# Designing a minibinder for a Sedimentibacter anti-sigma factor

The target is an anti-sigma regulatory factor (a Ser/Thr protein kinase) from Sedimentibacter, or possibly one domain of it.

Target sequence: MTENFLKRYSFNIAANDFINAGKASSAIKGNLKSMGINAHIVRRIAIISYEAEINIVIHSLGGQLHCDLYHDRIVITSNDVGPGINDIEMAMTEGFSTAPESVRELGFGAGMGLPNMKKYSDDFKITSGSNGTEIVITIFL

Starting binder: MTFEEVAEEFKELAREYEGIDPEFAEEMKRALREARSYLESGISESRVRRYLASYQRFYRGLFD

This is the structural model for those sequences.
């Protein structure tokens, strides 16, 4: 089955950009509200997209966040680029420390917000490798 | 200024909201647990403090 979204919102997310963290997810929230999407669904998507956005900021070299609206569902997709977490943490922070087993167990691009993303989603898929992570979340309308 | 000082302010705010908006209070407690996990994973204290600040701003906007 091939299906095109009715509307797509896309955002580039810079690594370590805590100043702008949350702006993409807030824009998604605002756009969906203005389209008349049910408030309960908009709240779930806002939470999911924020956790995905924060993962890109904290655990990656940068990436993209997409919100695709279909007739019967909304799909949130995050894609990031990321080498080993030790290298990223070293390159990005002045006062970093390392805890490689925790980070290695979760894999690059996987975030501490995964429970929230799964809790608020109707379908949750994650694919992660040495080059990055993709998370695809579906919420039915 | 330190992570522990920020964390204590976060706990006080969560406690303030327990009787007003328990869902918000619980989300703040969860965010603090995740911030500690970030610190244990090697993320710098200054980045974790900025995470908590960003989280607070986002969730306040979500429930207002």
């Amino acid at each position: 089955m091939t299906e095109n979204f009715l509307k797509r919102y896309s955002f580039n997310i810079a690594a370590n950009d805590f100043i702008n963290a949350g702006k993409a997810s807030s824009a998604i929230k605002g756009n969906l509200k203005s389209m008349g999407i049910n408030a309960h669904i908009v709240r779930r998507i806002a939470i999911i997209s924020y956790e995905a956005e924060i993962n890109i900021v904290i655990h990656s070299l940068g990436g993209q966040l997409h919100c695709d609206l279909y007739h019967d569902r909304i799909v949130i997709t995050s894609n990031d680029v990321g080498p080993g977490i030790n290298d990223i943490e070293m390159a990005m922070t002045e006062g970093f420390s390392t805890a490689p087993e925790s980070v290695r167990e979760l894999g690059f691009g996987a975030g501490m917000g995964l429970p929230n993303m799964k809790k608020y989603s109707d379908d949750f898929k994650i694919t992660s490798g040495s080059n990055g992570t993709e998370i695809v979340i579906t919420i039915f309308l | 200024m330190t992570f522990e000082e920020v964390a204590e302010e976060f706990k006080e705010l969560a406690r303030e909201y327990e009787g007003i908006d328990p869902e918000f209070a619980e989300e703040m407690k969860r965010a603090l647990r995740e911030a500690r996990s970030y610190l244990e994973s090697g993320i710098s204290e200054s980045r974790v403090r900025r995470y908590l600040a960003s989280y607070q701003r986002f969730y306040r906007g979500l429930f207002d």

All structures here are computed rather than measured, so every effect on binding is a prediction.

1. What does R50K/Y51D do in the binder's third helix, where R50 rests on target F18 and Y51 on target I58? The modelled interaction gets weaker, and the starting design remains the current lead. The candidate has no reliable pose. A charged aspartate probably suits this nonpolar patch poorly, though the lysine may share the blame.

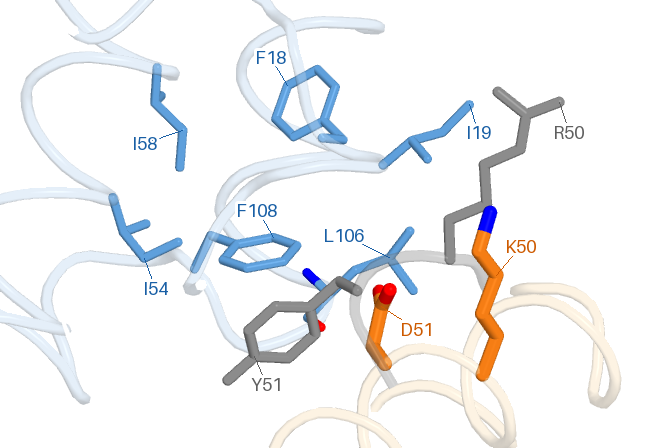
Y51D and R50K near target F18, I54 and I58, with old side chains in gray, new ones in orange and target residues in blue. These views use one predicted model apiece and draw its polar contacts as dashes; the discussion ignores those that don't recur across predictions.

2. How does S54F/F63W fare, given that binder S54 hydrogen-bonds to target Y50 and binder F63 lies against target R43? The pair is expected to hurt and is dropped. No dependable pose emerges. Both replacements add bulk and one removes a hydroxyl, so crowding or a lost hydrogen bond could be responsible.

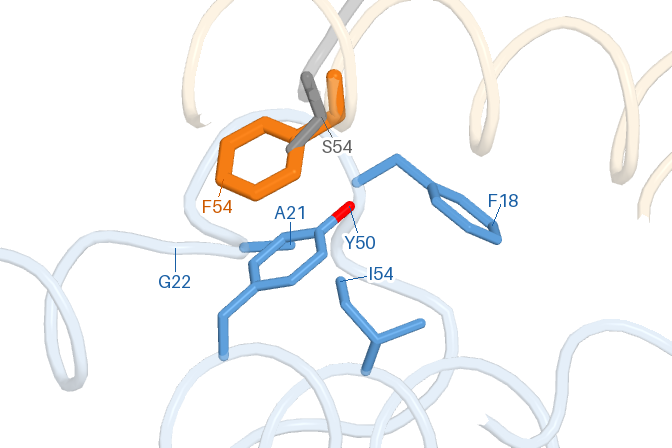
S54F beside target F18, A21, Y50 and I54.

3. What about Y38F in the second helix, where the tyrosine touches target M112? The modelled interface deteriorates, and the current lead stays. Only a hydroxyl is removed, yet the binder's placement becomes uncertain. The tyrosine's contacts do not explain why.

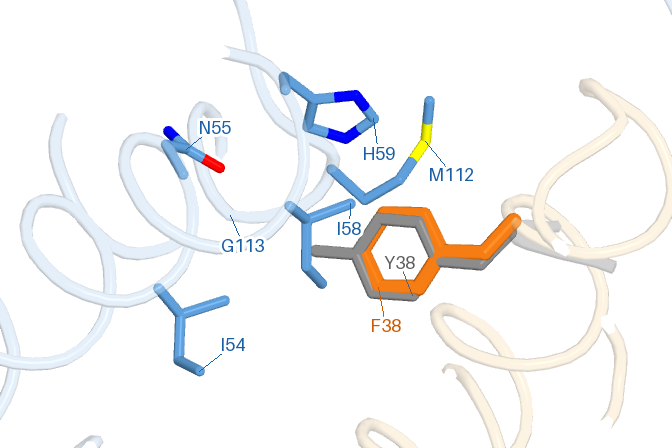
Y38F, overlaid on the current lead's pose, near target I58, H59 and M112.

4. Binder R47 touches target F18 and hydrogen-bonds to the backbone of target I58, while binder Q56 has no lasting contact. What comes of R47W/Q56Y? The modelled interaction gets stronger, making this the current lead. W47 lies against target F18, I58 and A99, and Y56 stays out of contact. The pose shifts: binder Y55 reaches target I54, binder L62 gains a backbone hydrogen bond to target K29, and binder Y38 leaves target M112. The broad indole plausibly suits the nonpolar patch, but neither replacement is tested alone.

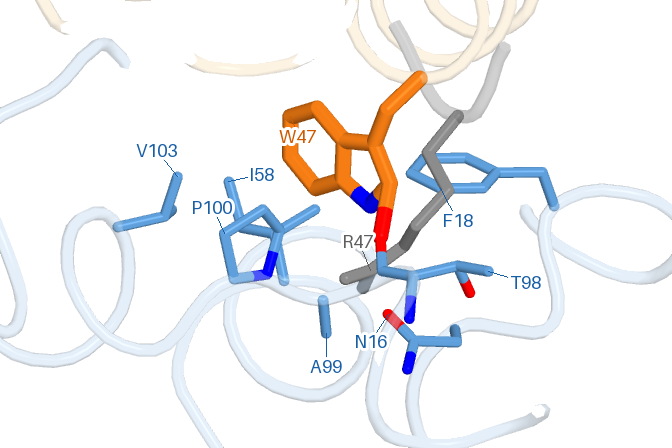
R47W among target F18, I58, A99 and V103.

5. What happens with E34Y/Y38M, when binder E34 sits against target G111 and Y38 only grazes target I58 and G111? The modelled interface is about as good as before, so neither is kept. Y34 hydrogen-bonds to the backbone of target F108 and G109 and touches F108 and M112, while M38 also meets F108. This glycine-rich target loop may accommodate several arrangements equally well.

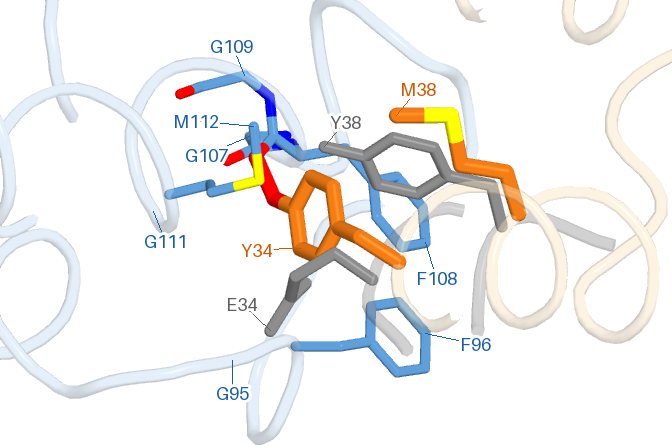
E34Y and Y38M beside target F108, G109, G111 and M112.

6. Binder E27 rests against target N116, so what does E27Y change? The modelled interaction holds level, and the current lead stands. The tyrosine keeps that contact and adds a hydrogen bond to target E51, which may only offset the cost of fitting a ring into polar surroundings.

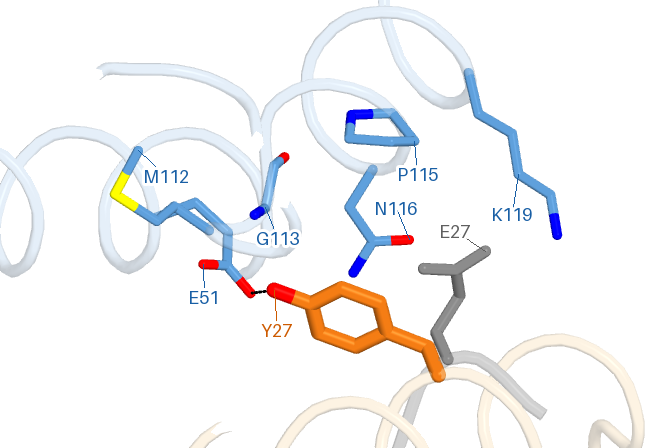
E27Y near target E51, N116 and K119.

7. Where does E23K/E34R/Y55F/L62F take the design? Binder E23 forms a salt bridge with target K119, and E34 touches target G111. Binder Y55 contacts target Y50, E51 and I54, hydrogen-bonding to the first two, while L62 meets target K29, R43 and I47. The modelled interface deteriorates sharply, and the set is discarded. There is no credible pose. Placing lysine opposite target K119 and removing the hydroxyl near target E51 are both plausible causes, but the four effects cannot be separated.

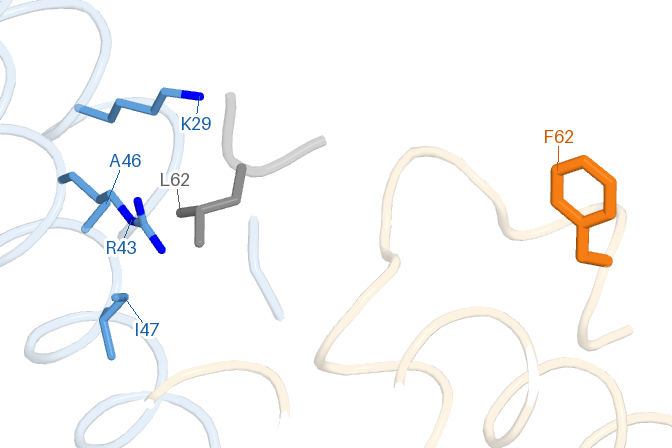
L62F, overlaid on the current lead's pose, near target K29, R43, A46 and I47.

8. What follows from R30L/Y59K, where binder R30 brushes target G113 and N116, and Y59 brushes target E51? These replacements are expected to hurt badly, leaving the current lead in place. The candidate finds no settled pose. Such light contacts do not account for so large an effect.

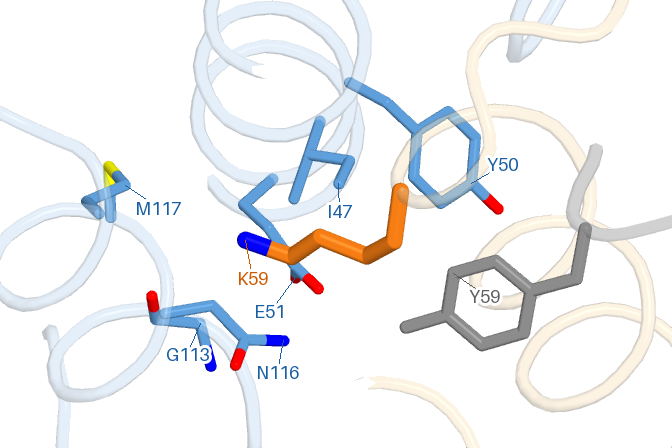
Y59K, overlaid on the current lead's pose, near target I47, Y50 and E51.

9. How does Y55R compare, replacing a binder tyrosine that lies on target Y50, E51 and I54 and hydrogen-bonds to E51? The modelled interface improves, and this becomes the current lead. R55 keeps the packing and backbone hydrogen bond with target Y50 and forms a salt bridge with target E51. Binder Y51 picks up target I54, although binder S54 loses a backbone hydrogen bond to target Y50. Pairing the target's acid with a positive charge is the likely benefit.

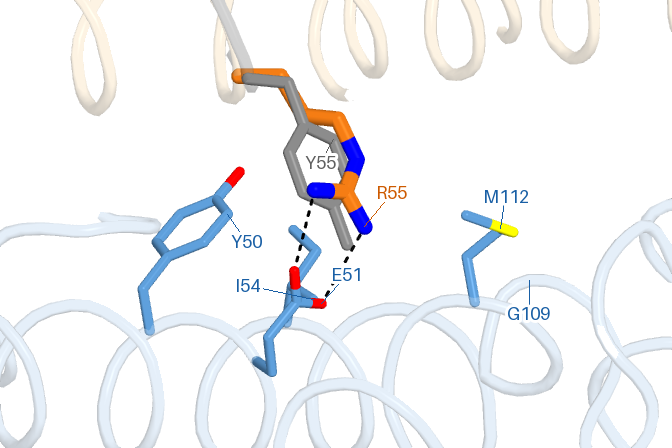
Y55R beside target Y50, E51 and I54.

10. Binder R50 leans on target F18, so what is the effect of R50L? The modelled interaction is essentially unchanged, and arginine stays. Leucine touches the same ring, suggesting that this contact uses the side chain's hydrocarbon portion more than its charge.

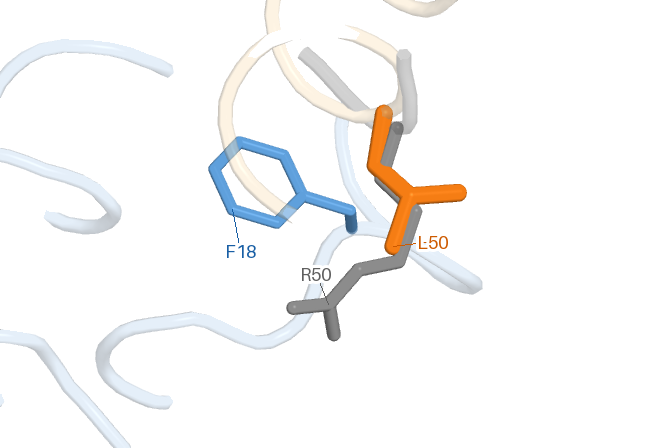
R50L next to target F18.

11. And E34Y/R50M, with binder E34 now against target M112 and R50 against target F18? The pair is expected to make little difference and is not kept. Y34 touches target G111 and M112, binder A31 also reaches M112, and M50 stays on target F18. Both positions seem to tolerate these replacements without profiting from them.

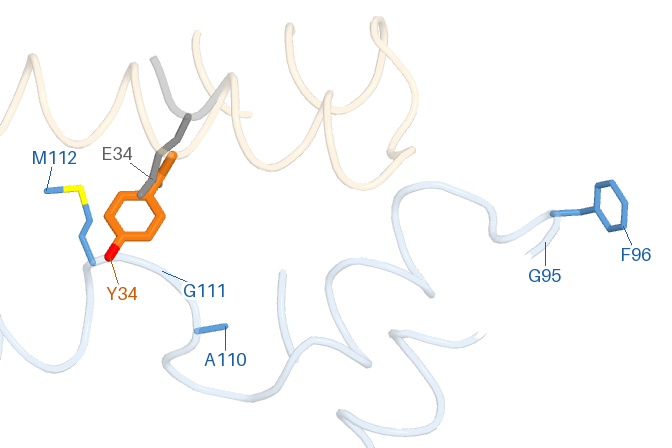
E34Y beside target A110, G111 and M112.

12. What does E27D do to a binder residue that only skims target N116 and Y120? The modelled interaction gets stronger, and the candidate takes over as the current lead. D27 forms a salt bridge with target K119 and a hydrogen bond with target Y120, while binder E34 gains a hydrogen bond to the backbone of target M112. The charge is the same, so the shorter side chain probably just positions it better.

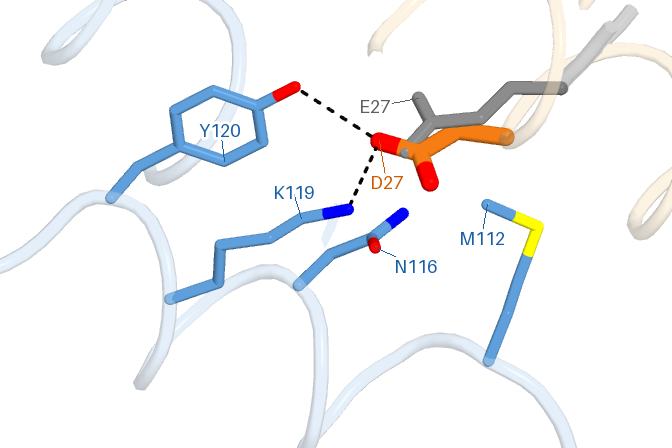
E27D near target N116, K119 and Y120.

13. How does R50A/Y51L play out, when both binder residues touch target F18 and Y51 also covers target I54 and I58? The modelled interface deteriorates, so both are dropped. The smaller side chains reach the same partners, and binder F58 trades target S25 for I47. Thinner coverage of the nonpolar patch may explain the loss, though either replacement could be responsible.

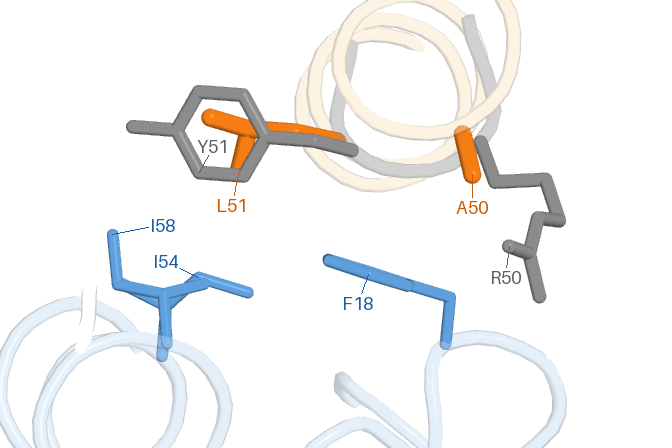
Y51L and R50A against target F18, I54 and I58.

14. Binder L39 makes no consistent target contact, and W47 lies on target F18, I58 and V103. What does L39V/W47R bring? The pair is expected to help and joins the current lead. R47 touches target F18 and F108 and hydrogen-bonds to target N16 and the I58 backbone, while V39 stays out of contact. In the second helix, binder E34 and S37 engage target T98 and binder Y38 reaches target F108, as E34 lets go of target G111 and M112. Since the opposite replacement at 47 was also part of a gain, the better choice may depend on the rest of the binder.

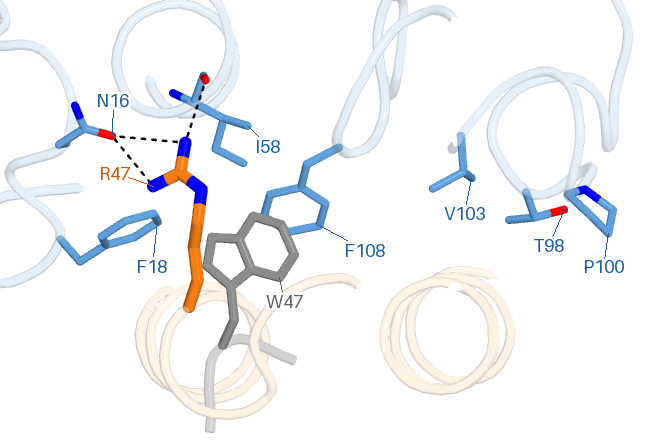
W47R among target N16, F18, I58 and F108.

15. What is the result of E34F/R50L/R55Q/F58K? Binder E34 meets target S97 and T98, R50 touches target F18, and R55 pairs with target E51. Binder F58 nestles among target G22, S25, S26, A46 and Y50. The modelled interaction gets much weaker, and the current lead is retained. No convincing pose remains. R50L alone was neutral, so suspicion falls on the others, especially losing the salt bridge and putting a charge where a ring was packed.

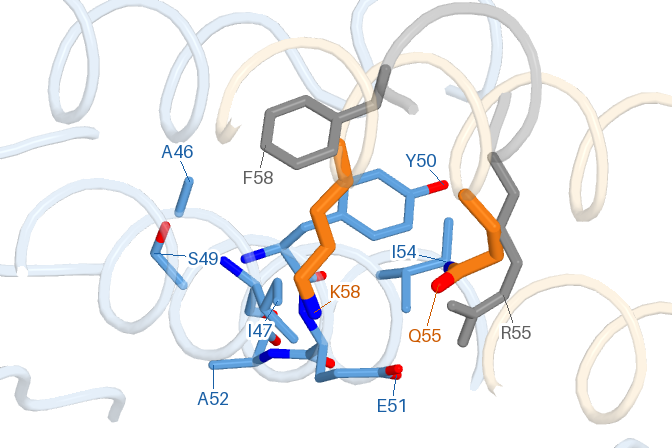
F58K and R55Q, overlaid on the current lead's pose, near target A46, I47, Y50 and E51.

16. How does F24V/R30A/Y38W/R47W turn out? Binder F24 touches target I47, and R30 pairs with target E94 but sits near the like charge of target K119. Binder Y38 lies along target T98, V103, F108, G109 and M112, and R47 contacts target N16, F18, I58 and F108. The modelled interface improves, and all four are kept. In a shifted pose, V24 only grazes the target, A30 touches target M112, and W38 hydrogen-bonds to target S97 and rests on A110. W47 hydrogen-bonds to target N16 and covers F18, I58 and V103. Binder E23 gains target Y120, while binder E34 and S37 release target T98. Relieving repulsion near target K119 may contribute, but no replacement can be credited individually.

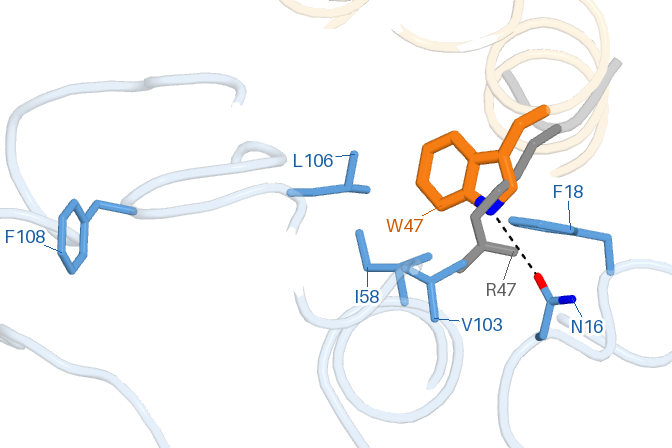
R47W beside target N16, F18, I58 and V103.

This last candidate is the best overall, with a confidently modelled interface and predicted binding far better than the start. It carries F24V/E27D/R30A/Y38W/L39V/R47W/Y55R/Q56Y.

Final binder: MTFEEVAEEFKELAREYEGIDPEVAEDMKAALREARSWVESGISESWVRRYLASRYRFYRGLFD

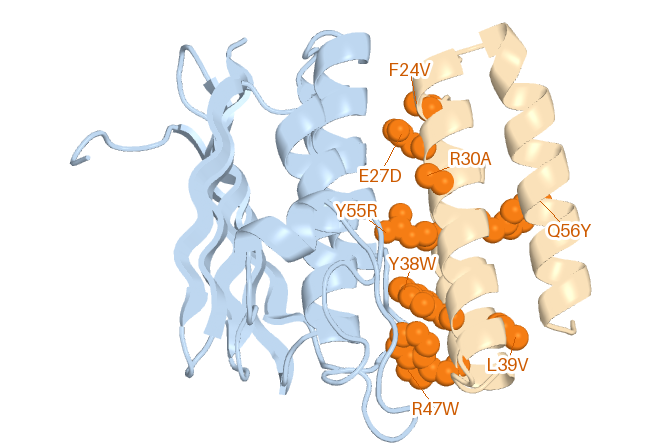
The final complex, with the target in pale blue, the binder in pale orange and side chains that differ from the start as orange spheres.

So what does this target want? The predictions favor broad coverage of its F18, I54 and I58 patch, with tyrosine at binder 51 and tryptophan or arginine at 47. Binder 50 accepts arginine, leucine or methionine. Further along, binder F58, L62 and F63 cover target Y50, A46, I47 and R43, and a small serine at binder 54 hydrogen-bonds to target Y50.

The clearest predicted gains come from matching charges: arginine at binder 55 for target E51, and aspartate at binder 27 for target K119 and Y120, supported by binder E23. Facing the target's loops, the best design uses A30, E34 and W38, although extra contacts there do not always help.

The predictions argue against phenylalanine at binder 38. They also discourage shrinking or charging binder 51, enlarging 54, and placing lysine at 23, 58 or 59, though each of these appears only alongside other replacements.